Engineer: The target is proteasome assembly chaperone 3 from Diptera.

Target sequence: MYNIRVLKMKDSVLLYIGQDKAESFDEMAVAMPNANNASEVIGTTIIGPPDGSGAQDLAQRLAKKLKKQVYLSLGSSVPNDRIVRPSIEKKIFDDIKNNIECF

Starting nanobody, numbered sequentially along the chain: QVQLQESGGGLVQPGGSLRLSCAASGFTFPILSMGWFRQAPGKEREFVAASDWDDGSTNYADSVKGRFTISTDNAKNTVYLQMNSLNSGDTAVYYCAAYEIESSGPLDYTIREYWGQGTQVTVSS

Analyst: Every structure and binding effect discussed here is a computational prediction, not a measurement.

Engineer: What does valine in place of the binder's Ser33 do?

Analyst: It is predicted to boost binding and becomes the parent. This CDR1 serine hydrogen-bonds to the backbone of the target's Ile83. Valine gives that up but packs against Ile83, Val84 and Ser87, so a small nonpolar group probably suits this largely greasy patch.

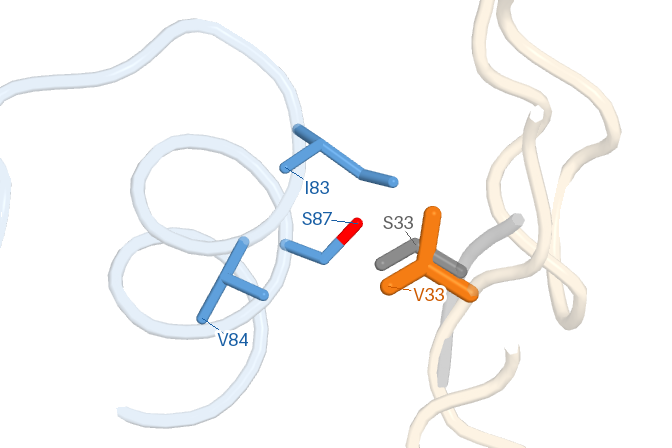
Valine in place of Ser33 beside Ile83, Val84 and Ser87, with the old side chain gray, the new one orange and target residues blue. Here and below, any dashes link polar atoms that lie close in one sampled model; a bond that most other predictions lack is treated as absent in the text.

Engineer: And lysine in place of Pro106, with phenylalanine in place of Asp108, both in CDR3?

Analyst: The variant scores below the parent. Lysine leaves proline's contacts with the target's Asn99 and Phe103 and approaches the like-charged Lys8. Phenylalanine trades a salt bridge to target Arg5 for packing on Arg5 and Tyr16. Either could be responsible.

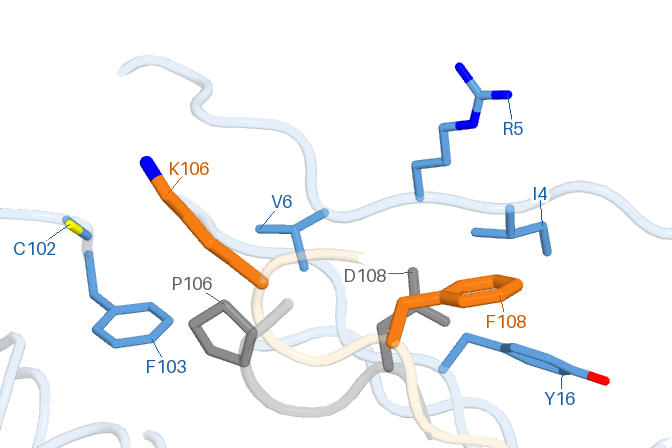
Lysine in place of Pro106 and phenylalanine in place of Asp108 near target Arg5, Tyr16 and Phe103, with the old binder overlaid on the new pose.

Engineer: What about aspartate in place of Asn59 and threonine in place of Asp108?

Analyst: Predicted affinity increases, and both mutations carry forward. In CDR2, Asp59 replaces hydrogen bonds to the target's Arg82 with a salt bridge. Thr108 gives up the bridge to Arg5 and only grazes that strand. The new charge pair is a plausible cause, though it isn't isolated.

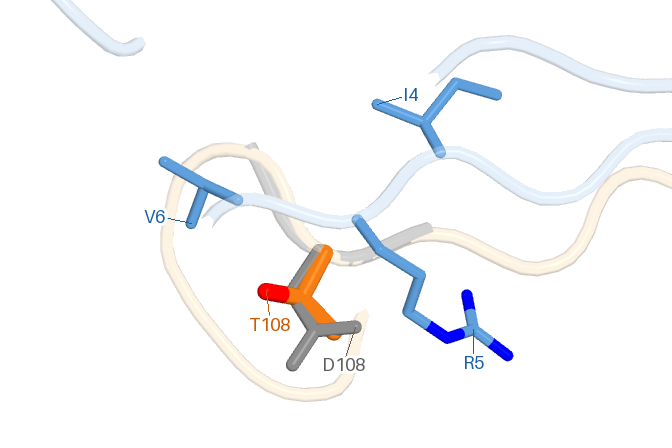
Threonine in place of Asp108 beside target Ile4, Arg5 and Val6.

Engineer: Tyrosine in place of Asp54, in CDR2?

Analyst: Predicted binding is essentially unchanged, so the parent stays. Asp54 pairs with the target's Lys90 but also sits near the like-charged Asp94. Tyrosine makes no lasting contact, and the binder's Asp55 takes over the salt bridge, which may compensate.

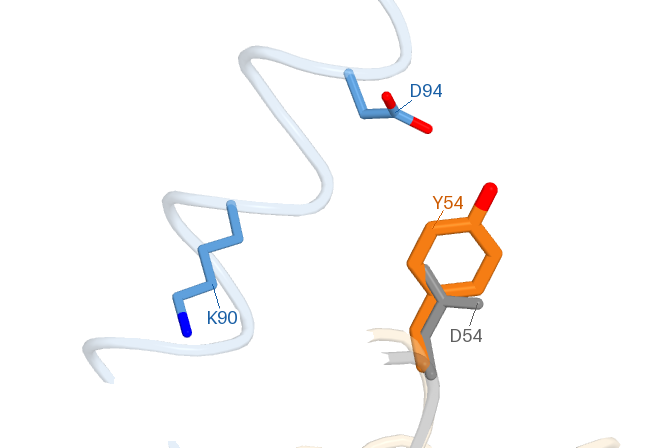
Tyrosine in place of Asp54, with target Lys90 and Asp94.

Engineer: Proline in place of Asp52, with phenylalanine in place of Leu107?

Analyst: That is computed to be strongly unfavorable. Proline cannot keep Asp52's hydrogen bond to the target's Ser87. Leu107 nestles among target Val6, Leu15, Ile92, Ile96 and Phe103, whereas phenylalanine misses Leu15 and Ile92, perhaps because the ring fits less deeply.

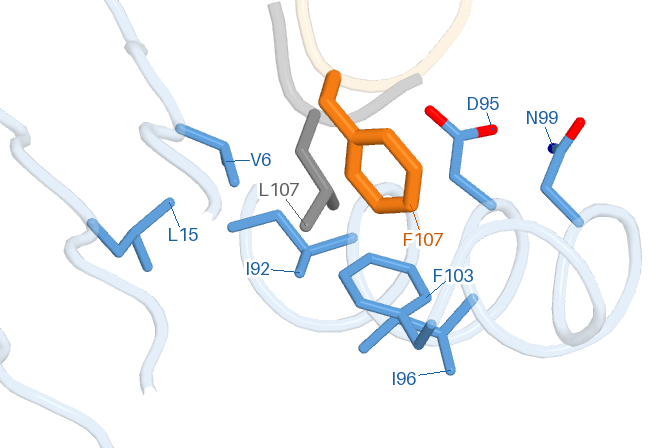
Phenylalanine in place of Leu107 among target Val6, Leu15, Ile92, Ile96 and Phe103.

Engineer: Asparagine in place of Leu32 and lysine in place of Ile111?

Analyst: The pair scores far below the parent, with no reliable bound arrangement to inspect. In the parent, Leu32 rests on the target's Ser87, and Ile111 on Tyr2, Ile4 and Ile88. Burying a charge among those hydrophobic residues would likely be costly, but asparagine may contribute too.

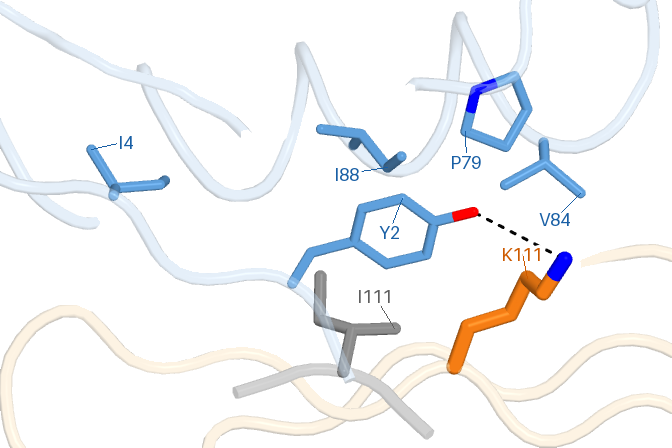
Lysine in place of Ile111, with target Tyr2, Ile4 and Ile88.

Engineer: Glutamate in place of Asp59, with phenylalanine in place of Leu107?

Analyst: This is expected to hurt badly. Glutamate keeps the charge, yet merely lies against the target's Arg82 and Pro86 without the salt bridge. Phe107 again misses Leu15 and Ile92. The ring is a recurring suspect, though each time it has a partner mutation.

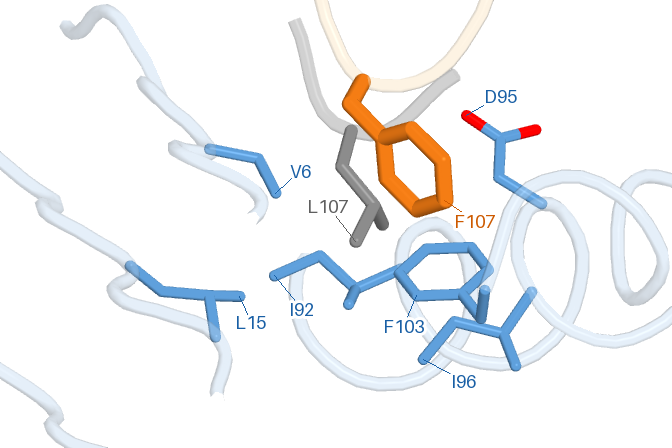
Phenylalanine in place of Leu107 beside target Val6, Leu15, Ile92 and Phe103.

Engineer: Proline in place of Gly105 and threonine in place of Tyr109?

Analyst: Predicted affinity decreases sharply. Gly105 only brushes the target's Asp95, and proline makes no stable contact. Thr109 retains the backbone pairing with target Ile4 but loses tyrosine's packing and hydrogen bonds at Lys91 and Asp95. It may be too short to reach that helix, and proline could also strain the loop.

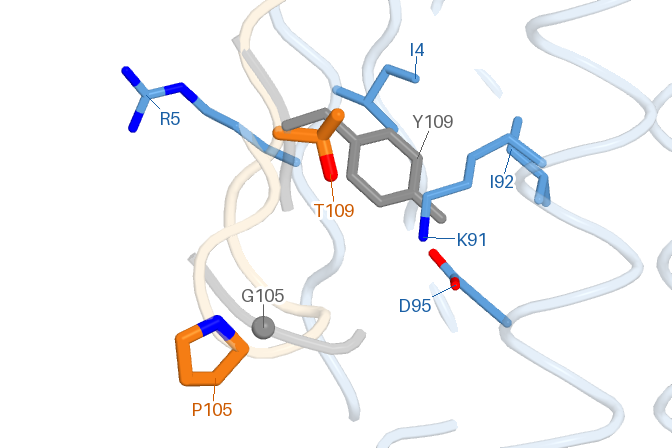
Threonine in place of Tyr109 and proline in place of Gly105 near target Ile4, Lys91 and Asp95.

Engineer: Leucine in place of Ile111?

Analyst: It is predicted to diminish binding. Leucine keeps the backbone pairing with the target's Tyr2 and the packing on Tyr2 and Ile88, but loses Ile4. Shape may matter more than that contact: isoleucine branches next to the backbone, which favors an extended strand.

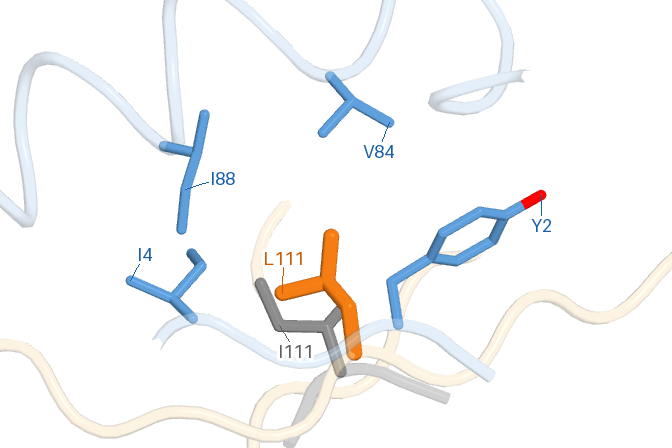
Leucine in place of Ile111 beside target Tyr2, Ile4 and Ile88.

Engineer: Arginine in place of Tyr99, with leucine in place of Tyr109?

Analyst: The result is computed to be very unfavorable, and no convincing pose emerges. In the parent, Tyr99 covers the target's Tyr2, Ile83 and Val84 and hydrogen-bonds to Asp81, while Tyr109 spans strand and helix. Removing both CDR3 rings probably strips away too much packing.

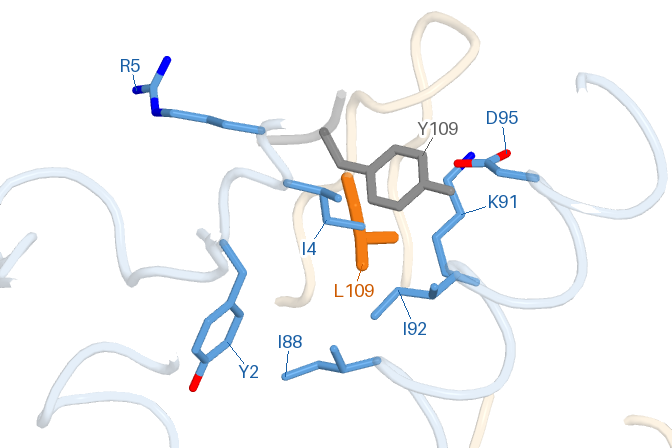
Leucine in place of Tyr109, with target Ile4, Lys91 and Asp95.

Engineer: Alanine in place of Thr110?

Analyst: That scores below the parent. Threonine leans on the target's Met1, which alanine hardly reaches. Nearby, the binder's Tyr109 loses its backbone hydrogen bond to Arg5, suggesting that threonine helps hold this stretch of CDR3 along the target strand.

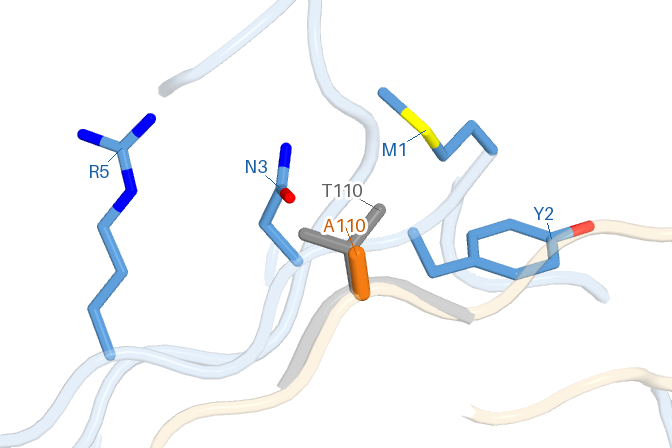
Alanine in place of Thr110 near target Met1, Tyr2 and Asn3.

Engineer: Tyrosine in place of Leu32 and serine in place of Tyr99?

Analyst: Together they are expected to hurt severely. Tyr32 adds contacts with the target's Lys90, Lys91 and Asp94, but Ser99 abandons Tyr2, Ile83 and Val84, hydrogen-bonding to Ser87 instead. The binder shifts, and its framework Phe47 leaves Arg82 and Ile83. New contacts need not make up for displaced ones.

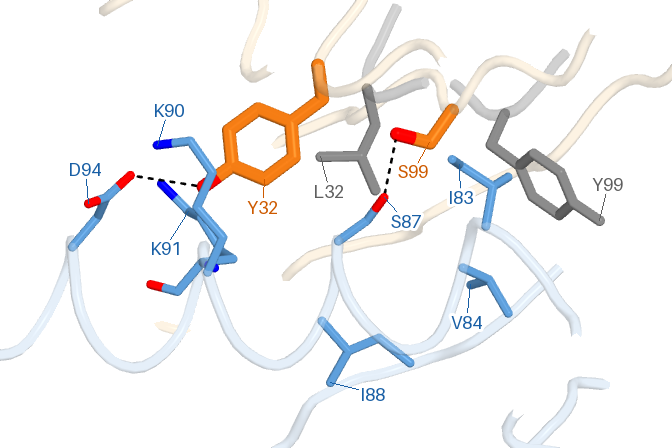
Tyrosine in place of Leu32 and serine in place of Tyr99 near target Ile83, Ser87, Lys91 and Asp94.

Engineer: Tyrosine in place of Val33, with arginine in place of Gly105?

Analyst: Predicted affinity falls steeply, leaving no trustworthy pose. Both mutations add bulk. Tyrosine may crowd the space valine fills against the target's Ile83, Val84 and Ser87, while arginine might disturb a loop shaped around glycine.

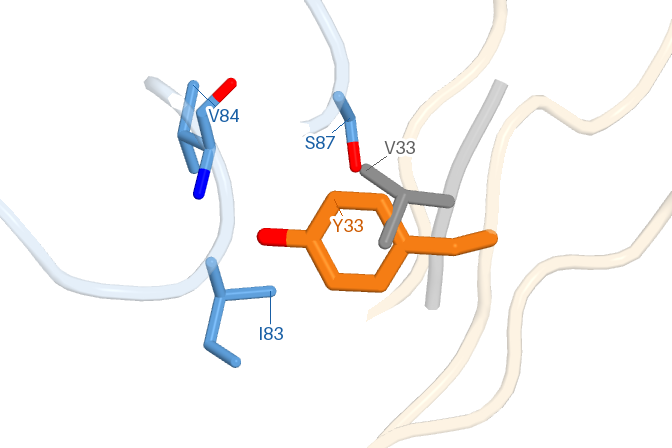
Tyrosine in place of Val33, with target Ile83, Val84 and Ser87.

Engineer: Isoleucine in place of Leu107 and tryptophan in place of Thr108?

Analyst: The variant scores about level with the parent and isn't kept. Isoleucine retains most of leucine's hydrophobic contacts, including the target's Ile92 though not Leu15, and pairs with Val6's backbone. Tryptophan lies on Arg5. Both seem tolerated, unless their effects cancel.

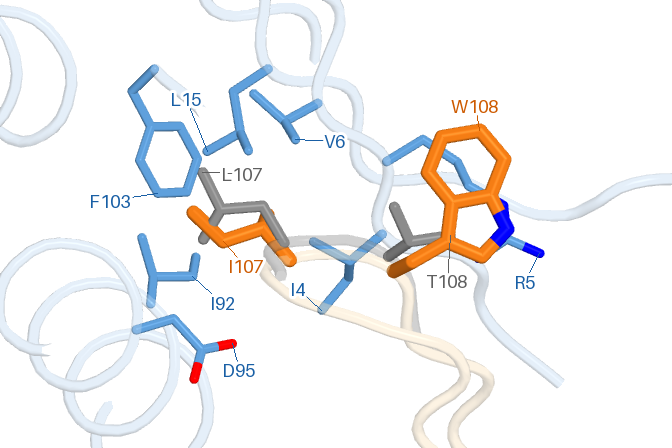
Isoleucine in place of Leu107 and tryptophan in place of Thr108 near target Arg5, Val6 and Ile92.

Engineer: Tryptophan in place of Met34 and proline in place of Tyr99?

Analyst: They are predicted to diminish binding greatly. Met34 has no consistent target contact, and tryptophan only skims Ile83, so it may upset the nanobody's own core. Proline still meets target Ile83 and Val84 but loses Tyr2 and the hydrogen bond to Asp81.

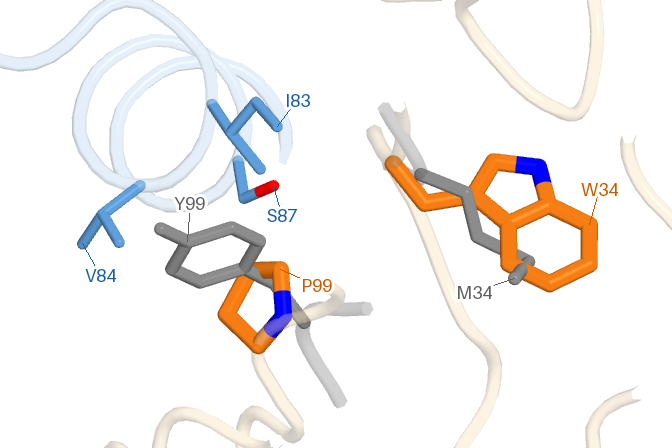
Proline in place of Tyr99 and tryptophan in place of Met34 near target Ile83 and Val84, with the old binder overlaid on the new pose.

Engineer: Alanine in place of Gly35, with tyrosine in place of Asp59?

Analyst: This is computed to be unfavorable. Tyrosine exchanges the salt bridge to the target's Arg82 for packing on Pro86. Ala35 loses glycine's faint contact with Ile83, and the binder's Val33 comes off Ile83 too. The missing charge pair may explain part of the decline.

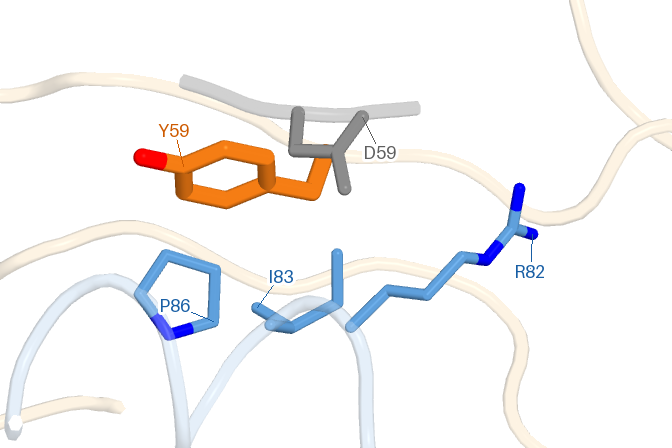
Tyrosine in place of Asp59 beside target Arg82, Ile83 and Pro86.

Engineer: Phenylalanine in place of Tyr109 and valine in place of Ile111?

Analyst: Predicted affinity increases, making this the new parent. Phenylalanine forfeits the hydrogen bonds to the target's Lys91 and Asp95 but gains packing on Ile88 and Ile92, so the ring seems to matter more than the hydroxyl. Valine loses Ile4, as leucine does, yet preserves the branching next to the backbone. Neither mutation can be credited alone.

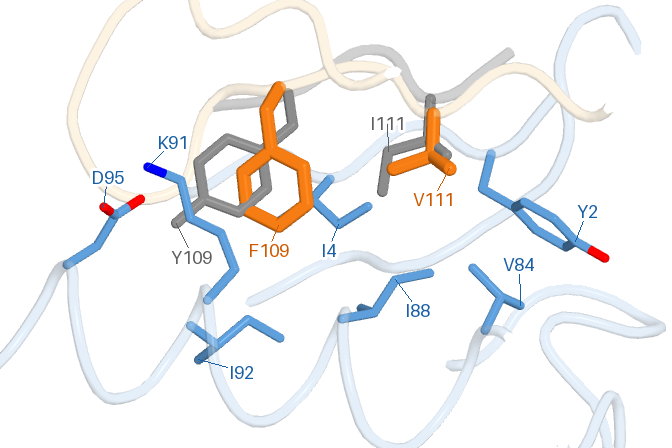
Phenylalanine in place of Tyr109 and valine in place of Ile111 near target Tyr2, Ile4, Ile88 and Ile92.

Engineer: Which design is best overall?

Analyst: That last variant, carrying Val33, Asp59, Thr108, Phe109 and Val111. It scores far above the start, with moderate confidence in its modelled interface.

Final sequence: QVQLQESGGGLVQPGGSLRLSCAASGFTFPILVMGWFRQAPGKEREFVAASDWDDGSTDYADSVKGRFTISTDNAKNTVYLQMNSLNSGDTAVYYCAAYEIESSGPLTFTVREYWGQGTQVTVSS

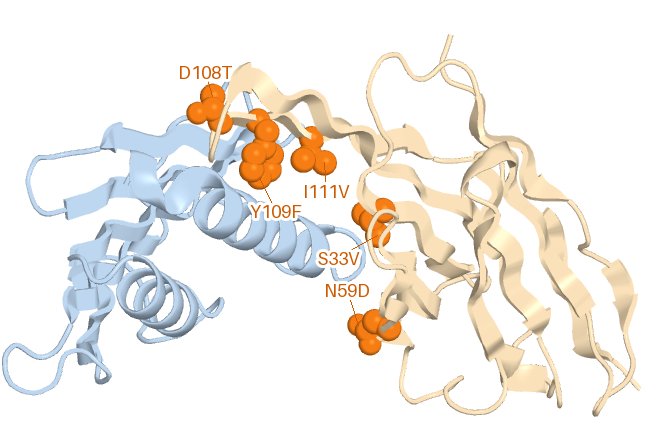
The final complex, with the target pale blue, the binder pale orange and side chains that differ from the start as orange spheres.

Engineer: What does this target want from a binder?

Analyst: The predictions favor a CDR3 that pairs backbone to backbone with the target's Tyr2 and Ile4 while filling the hydrophobic groove between strand and helix. That means leucine or isoleucine at binder position 107, an aromatic ring at 109, threonine at 110, and isoleucine or valine at 111.

Around the target's Ile83 and Val84, they favor a compact Val33 and Tyr99, supported by framework Phe37 and Phe47. At the polar rim, they favor Asp59 facing target Arg82 and Asp52 facing Ser87. Binder positions 54 and 108 look more permissive.

They disfavor leucine at 111 and alanine at 110. On the evidence of paired mutations only, also avoid phenylalanine at 107, bulk at 33, charge at 111, longer side chains at 59, and losing the ring at 99 or 109.